Side-chain chemistry in a minibinder for prefoldin subunit 2

A surface that mixes charged and nonpolar groups poses a chemical problem: a binder must cover the hydrocarbon without stripping water from polar groups that it cannot partner. The target, prefoldin subunit 2 from the Elliptochloris clade, offers such a surface. One of its helices runs from a polar stretch (D25, N32, N33, E37, D40) into a less polar one (V44, T47, L48), beside strands that carry Y58, L60 and L65.

Target sequence: MSAPGSLKSEQAILGRFQELRSELDGLAGRANNVQAELNDHDLVLKTLEPLDGGRKCYRLVGEVLVERTVAEVAPAVRSNRDQLSLALTKMQEQLERKKKALADFQEQYKVRVKGEGTAEPAPGQAGPASSRGVMV

Starting binder, 89 residues: NNMSSMEKFKQLQKLKGKVLDDPEVKKQLQKILKKLKNEKEVTKKDFKKLKKAIRRFIERNGVEDEEFIQEFVKKLFKFLMLLIAVLAQ

Predicted starting complex, target first:
């Protein structure tokens, strides 16, 4: 026996599930881009590391390529790299929270469907996949 | 049109792996590197030509959505400018 307002409730559950999935996908993509950019900075730093600090080097500052030295550019690239690393750490923490929120949502939905026949159960219990569950 | 974030990421990485081998992008980037070697000013026109070459490279690689093209041009240009520190060596 489905919950009261089953059509509206099912649509709301699917809508919220899709929102959580979309948020997770979006953040995962942004984190992947940040990770790739971090790797690019690490590659540049590795290439610059053995070079003489006085060697000529160029860096885009605003919209202008400016002549610098390796000694000037390497710290600037490292500073950007460190900012990317910090941002990535924050994104990874957010990803774990969103993954947990999605898992908790799926568990709560299955418990709500399972409890229709007797008494209102506490939220948070997941059941196995069944024909009565909302599947995406 | 509605690529997922993972699909966009994978496409961008494929483009990054190919961009330095594209004849038009290579030509415009080499012009900039030659100007730097000869202590000549790199102008907004030089960057515009490079960005246009990057756009055409993206289009040749099957990207049709204008929002994705603009995003990828920005990201590939940023990537090439990061590399310029080592490419000018």
């Amino acid at each position: 026996m489905s919950a009261p307002g089953s059509l509206k409730s099912e649509q709301a559950i699917l809508g919220r599930f899709q929102e959580l999935r979309s948020e997770l996908d979006g953040l995962a993509g942004r984190a992947n881009n940040v990770q790739a950019e971090l790797n690019d900075h690490d590659l540049v730093l590795k290439t610059l590391e053995p070079l003489d600090g006085g060697r000529k080097c160029y860096r885009l500052v605003g919209e202008v390529l400016v002549e610098r030295t390796v000694a000037e550019v390497a710290p600037a690239v490292r500073s950007n790299r460190d900012q990317l690393s910090l941002a990535l750490t924050k994104m990874q923490e957010q990803l774990e929270r969103k993954k947990k929120a999605l898992a908790d949502f799926q568990e709560q939905y299955k418990v709500r469907v399972k409890g229709e026949g007797t008494a209102e159960p506490a939220p948070g219990q997941a059941g196995p996949a069944s024909s009565r569950g909302v599947m995406v | 049109n509605n690529m997922s974030s993972m699909e966009k990421f994978k496409q961008l990485q494929k483009l990054k792996g190919k961009v330095l081998d594209d004849p038009e992008v290579k030509k415009q980037l080499q012009k900039i590197l030659k100007k730097l070697k000869n202590e000549k000013e790199v102008t907004k026109k030089d960057f515009k030509k490079l960005k246009k070459a990057i756009r055409r490279f993206i289009e040749r690689n099957g990207v049709e959505d204008e929002e994705f093209i603009q995003e990828f041009v920005k990201k590939l240009f940023k990537f090439l400018m990061l590399l310029i520190a080592v490419l000018a060596q």

All structures and binding outcomes here are computed, and none has been measured. Each mutant is made from, and compared with, the best design so far, called the reference. Residues belong to the binder unless labelled as the target's.

1. L36→V shortens a leucine in the second helix that lies against target Y58 and L65 and hydrogen-bonds to Y58 through its backbone. Predicted affinity falls sharply, and the mutation is dropped. The mutant cannot be placed on the target with confidence. Valine may be too short for this patch, and its β-branching is less suited to a helix.

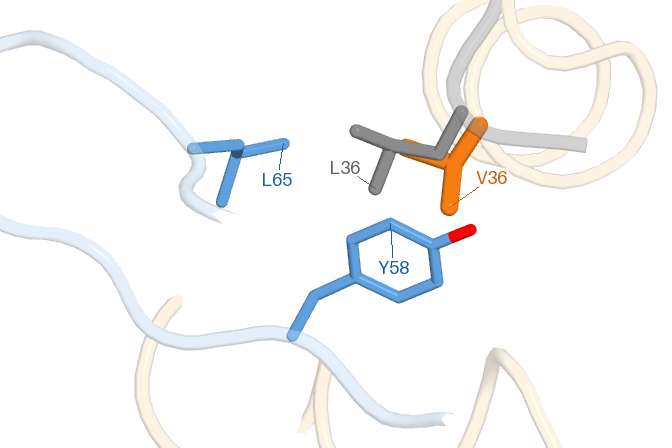
L36→V beside target Y58 and L65, with the old side chain gray, the new one orange and target residues blue. Throughout, dashed lines are the polar contacts of just the one model drawn; only those that persist from model to model count as bonds in the text.

2. V86→L enlarges a residue in the fourth helix that meets target V44 and T47. Predicted affinity falls, so valine stays. Leucine also reaches target L48, but Q89 loses contact with target L51, and S5 its backbone hydrogen bond to target D25. The extra bulk may shift the binder on the surface.

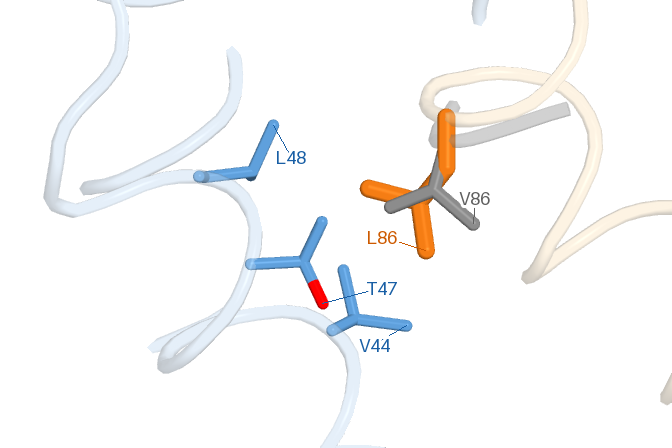
V86→L with target V44, T47 and L48.

3. M81→Q puts an amide in place of a fourth-helix methionine resting on target L60. The mutant is rejected after a large fall in predicted affinity. No reliable bound arrangement emerges. Since the two side chains are similar in length, the likely cost is bringing a polar group against a leucine.

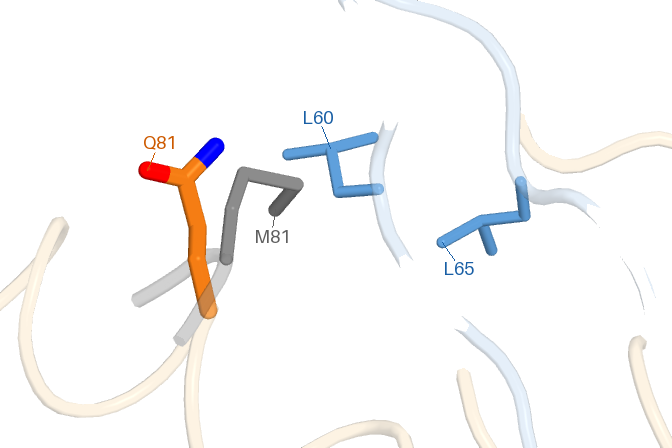
M81→Q with target L60 and L65.

4. K75→Q removes the charge from a fourth-helix lysine that grazes target N33. Predicted affinity holds level, and the reference stands. Glutamine only brushes target E37, suggesting that one loosely engaged polar residue has replaced another.

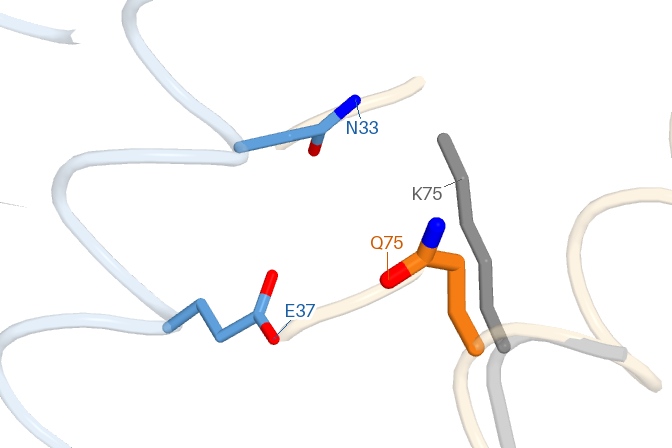
K75→Q with target N33 and E37.

5. I32→E makes an acid of a second-helix isoleucine in marginal contact with target L65. There is little change in predicted affinity, and the mutation is not kept. Glutamate finds no lasting partner and can probably remain in water. The S5 backbone bond to target D25 also disappears, without evident cost.

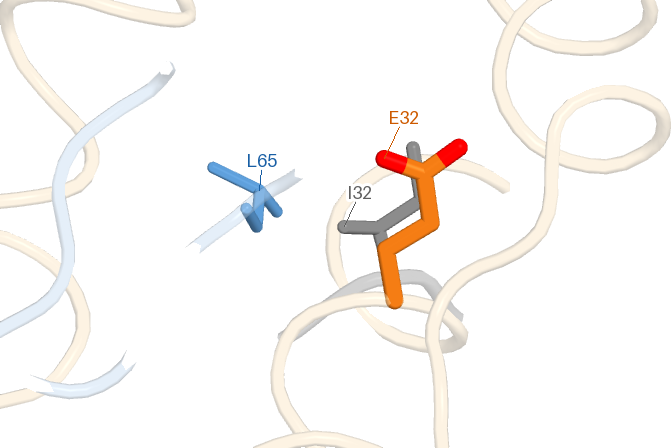
I32→E near target L65.

6. K75→R keeps the positive charge of the lysine at the edge of target N33. Predicted affinity rises, and this mutant becomes the reference. Arginine settles against N33, perhaps because its longer reach and flat guanidinium group suit the asparagine amide.

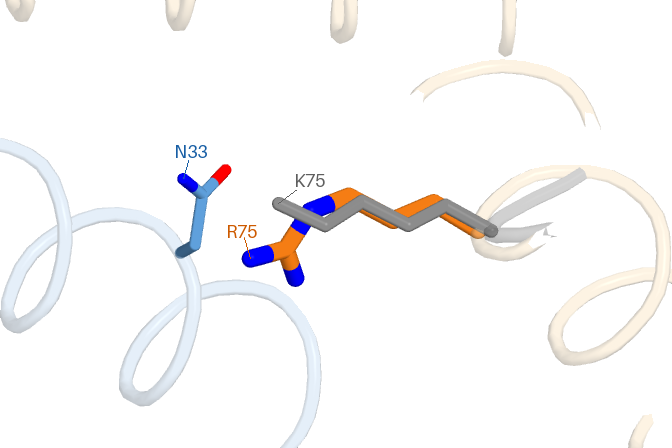
K75→R with target N33.

7. L82→D replaces a fourth-helix leucine that spans target D40, H41 and V44. Predicted affinity falls steeply, and leucine is retained. Aspartate keeps only a faint contact with V44. Nearby, L83 gains target L43, and Q89 trades packing with target L51 for R55; farther off, F9 leaves target N33. Lost nonpolar cover and repulsion from target D40 probably both contribute.

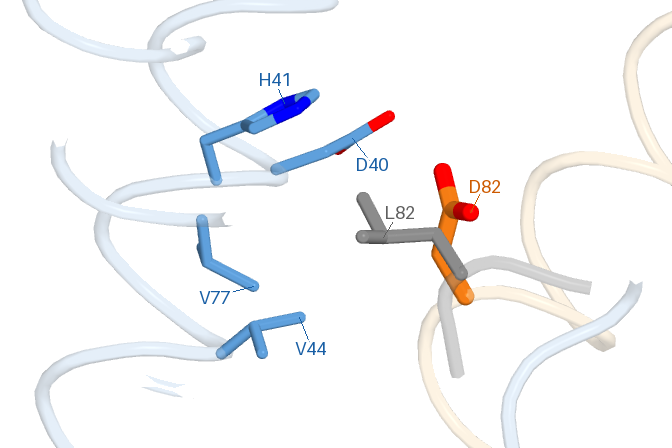
L82→D with target D40, H41 and V44.

8. F47→L exchanges a third-helix aromatic ring, set against target L60 and L65, for a smaller aliphatic group. The result is a rise in predicted affinity and a new reference, carrying R75 and L47. Leucine only skims target L60 and E63, so the contacts do not explain the gain.

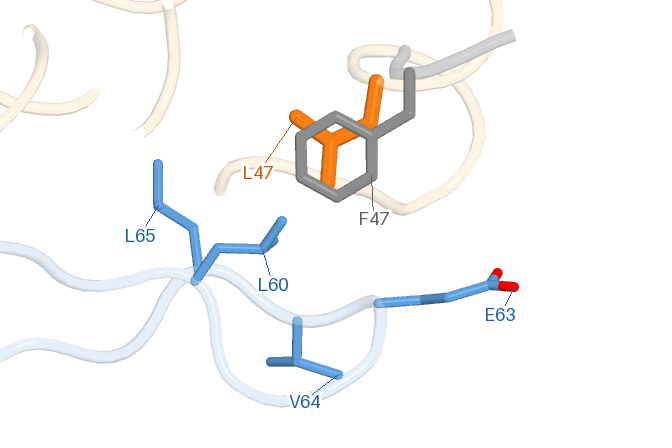
F47→L with target L60, E63 and L65.

9. R75→L substitutes hydrocarbon for the arginine lying along target N33. A large fall in predicted affinity leaves the reference unchanged. Leucine makes no persistent target contact, although I84 gains one with target L65. Lysine, glutamine and arginine all fare better here, which suggests that the position needs polarity more than charge.

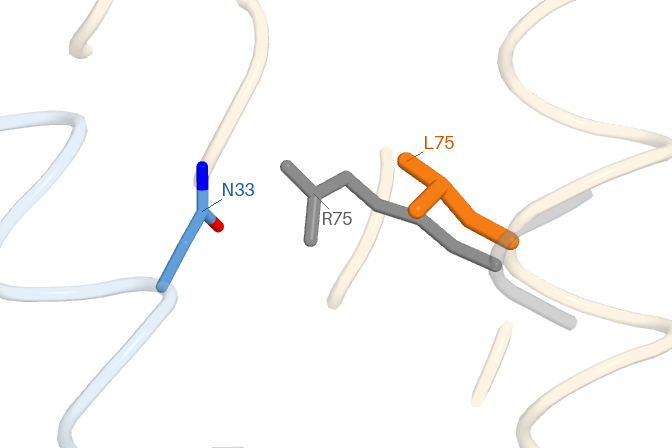
R75→L near target N33.

10. S5→A/A85→I/Q89→L alters both ends of the binder. In the first helix, S5 hydrogen-bonds to target D25. In the fourth, A85 scarcely reaches target V44, L48, C57, Y58 and V73. The terminal Q89 touches target L51 and hydrogen-bonds to target R55 and the K56 backbone. Predicted affinity rises, and all three mutations enter the reference. A5 keeps the backbone bond to D25 and also meets target G26. I85 fits among V44, L48, C57 and V73, while L89 gives up the hydrogen bonds and lies against L51 and R55. I84 moves from target Y58 to L65. Better filling of a nonpolar hollow is a plausible cause, but this mutant cannot apportion the credit.

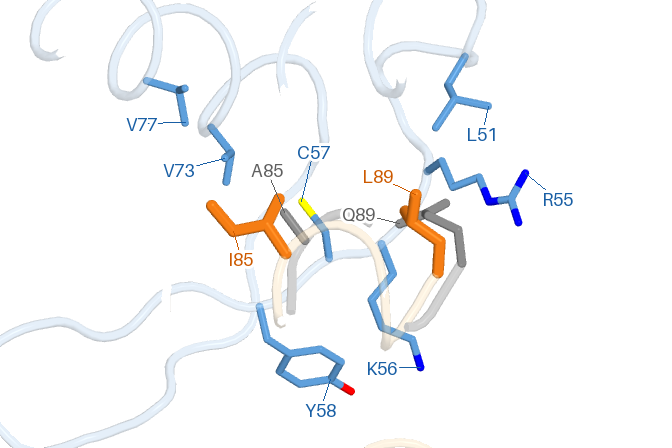
A85→I and Q89→L with target L51, R55, C57 and V73.

11. K34→R swaps basic residues at a second-helix position with no regular target contact. Predicted affinity is essentially unmoved, and lysine stays. Arginine likewise remains clear of the target, so it presumably has nothing to add.

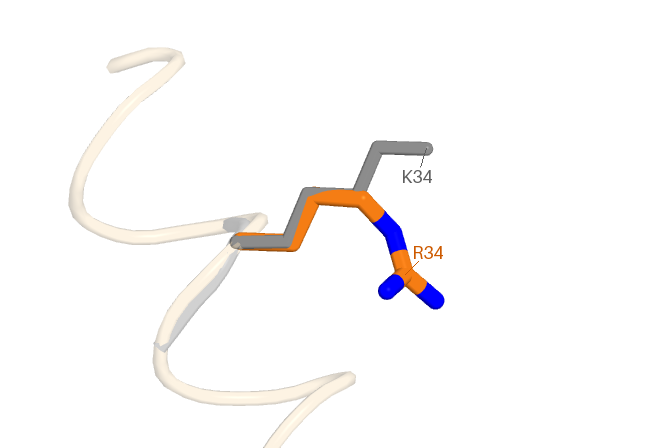
K34→R, with no target residue close enough to be drawn.

12. A5→S restores the hydroxyl at a residue that touches target D25 and G26 and bonds to D25 through its backbone. With predicted affinity steady, the reference keeps alanine. Serine makes the same contacts, implying that the gain in mutant 10 comes from position 85, position 89 or both.

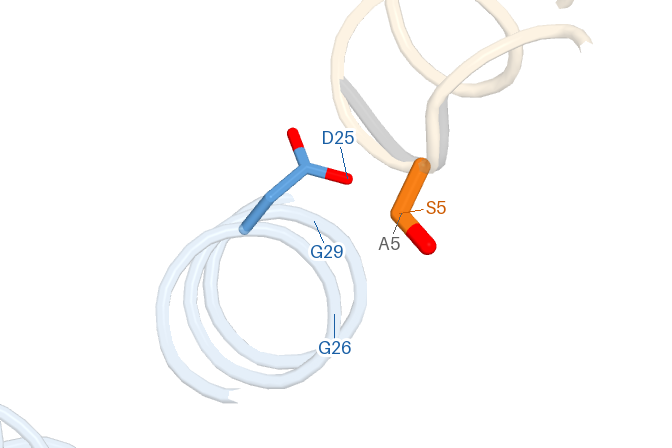
A5→S with target D25 and G26.

13. L82→T places a small hydroxyl-bearing residue where leucine covers target D40, H41 and V44. Predicted affinity falls, and the mutation is discarded. Threonine hardly reaches any of the three; K78 draws closer to target E37, and I84 loses target L65. The penalty is milder than with aspartate, consistent with lost packing in both cases and an added cost for negative charge.

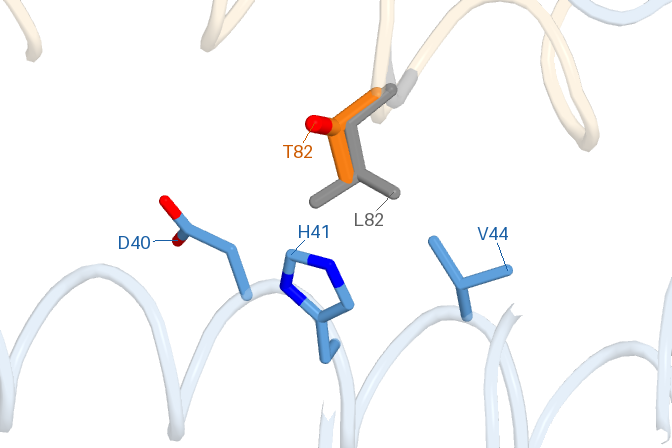
L82→T with target D40, H41 and V44.

14. F9→Y adds a hydroxyl to the first-helix ring lying over target N32 and N33. The reference stands, as predicted affinity hardly differs. Tyrosine keeps both contacts and M6 gains target G29, while A5 releases target D25 and R75 releases N33. The shared ring seems sufficient, and the R75 contact may not be the whole reason for arginine's earlier benefit.

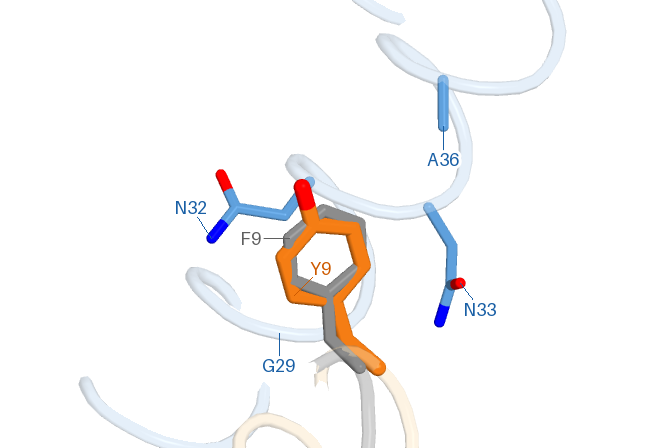
F9→Y with target N32 and N33.

15. L89→E puts a carboxylate on the terminal residue that rests against target L51 and R55. Predicted affinity falls by a wide margin, so leucine remains. Glutamate loses L51 and only grazes R55, forming no salt bridge despite the opposite charges. Both glutamine and leucine reach L51, which suggests that a charged group is poorly accommodated beside it.

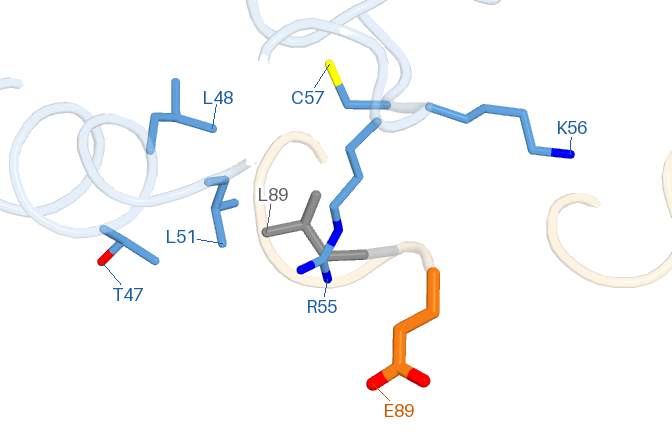
L89→E with target L51, R55 and K56.

16. M6→Y/L36→M/I85→T touches three regions. M6, in the first helix, meets target A28 and N32 and bonds to target D25 through its backbone. L36 lies on target Y58 and L65, and I85 sits among target V44, L48, C57 and V73. Predicted affinity falls heavily, and none of the three is kept. Y6 only brushes N32, and A5 loses target D25 and G26. M36 preserves leucine's contacts. T85 retains only L48, adding a hydrogen bond to the Y58 backbone. The losses around positions 6 and 85 are the likelier causes, though neither is isolated.

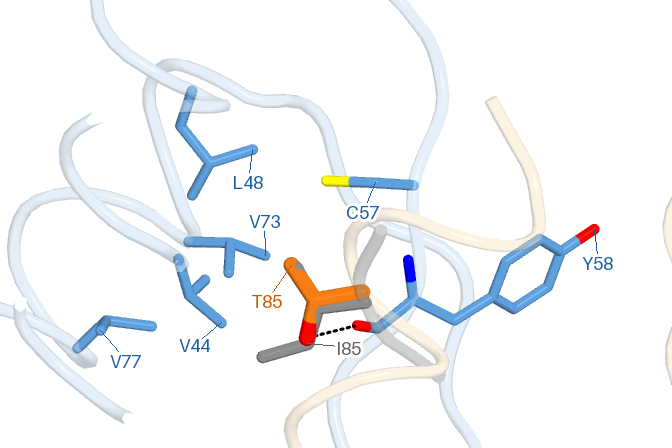
I85→T with target V44, L48, C57, Y58 and V73.

17. K78→G deletes a fourth-helix side chain that forms a salt bridge with target E37. Predicted affinity stays about the same, and the reference is retained. Glycine has no stable target contact, and R75 again loses target N33. The salt bridge may be worth little because water competes for both charges.

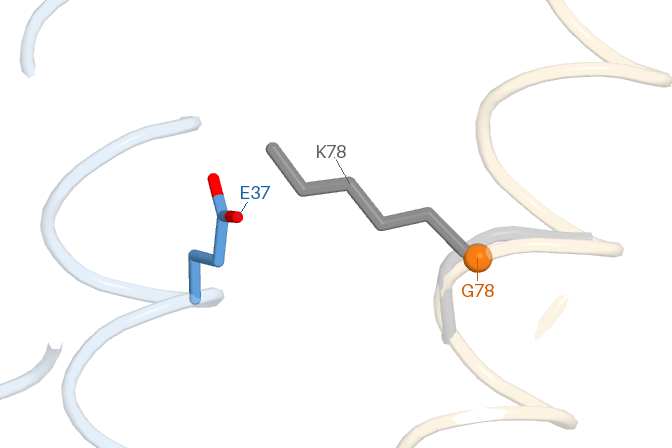
K78→G near target E37.

The best design overall is mutant 10, which carries S5→A/F47→L/K75→R/A85→I/Q89→L. Its predicted affinity is far above that of the starting binder, and its interface is modelled with confidence.

Final sequence: NNMSAMEKFKQLQKLKGKVLDDPEVKKQLQKILKKLKNEKEVTKKDLKKLKKAIRRFIERNGVEDEEFIQEFVKRLFKFLMLLIIVLAL

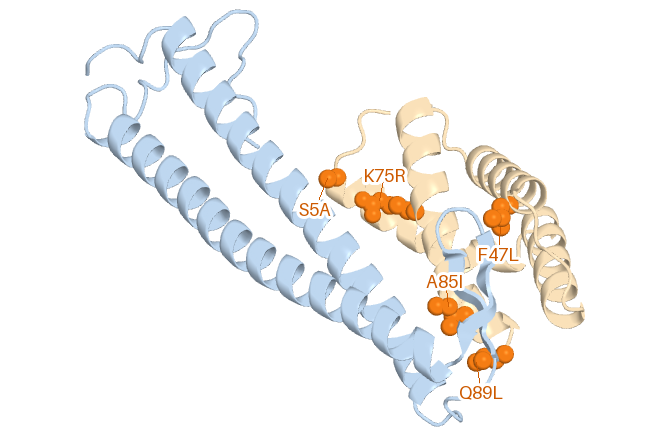
The final complex, with the target pale blue, the binder pale orange and the side chains that differ from the start as orange spheres.

The predictions favor an interface carried by nonpolar side chains of the right size: L36 against target Y58 and L65, M81 against target L60, and L82 across target D40, H41 and V44. They also favor I85 in the hollow around target L48 and L89 beside target L51, though the benefit of these two is seen only jointly. Larger is not always better, since valine is preferred to leucine at 86, and leucine to phenylalanine at 47.

Along the target's polar stretch, the predictions favor a polar residue at 75, arginine most of all, and accept either alanine or serine at 5 and either phenylalanine or tyrosine at 9. Positions 32, 34 and 78 tolerate the mutations tried. The choices to avoid, by predicted affinity, are acids at 82 or 89, valine at 36, leucine at 75, and polar replacements for the hydrophobic residues at 81 and 82.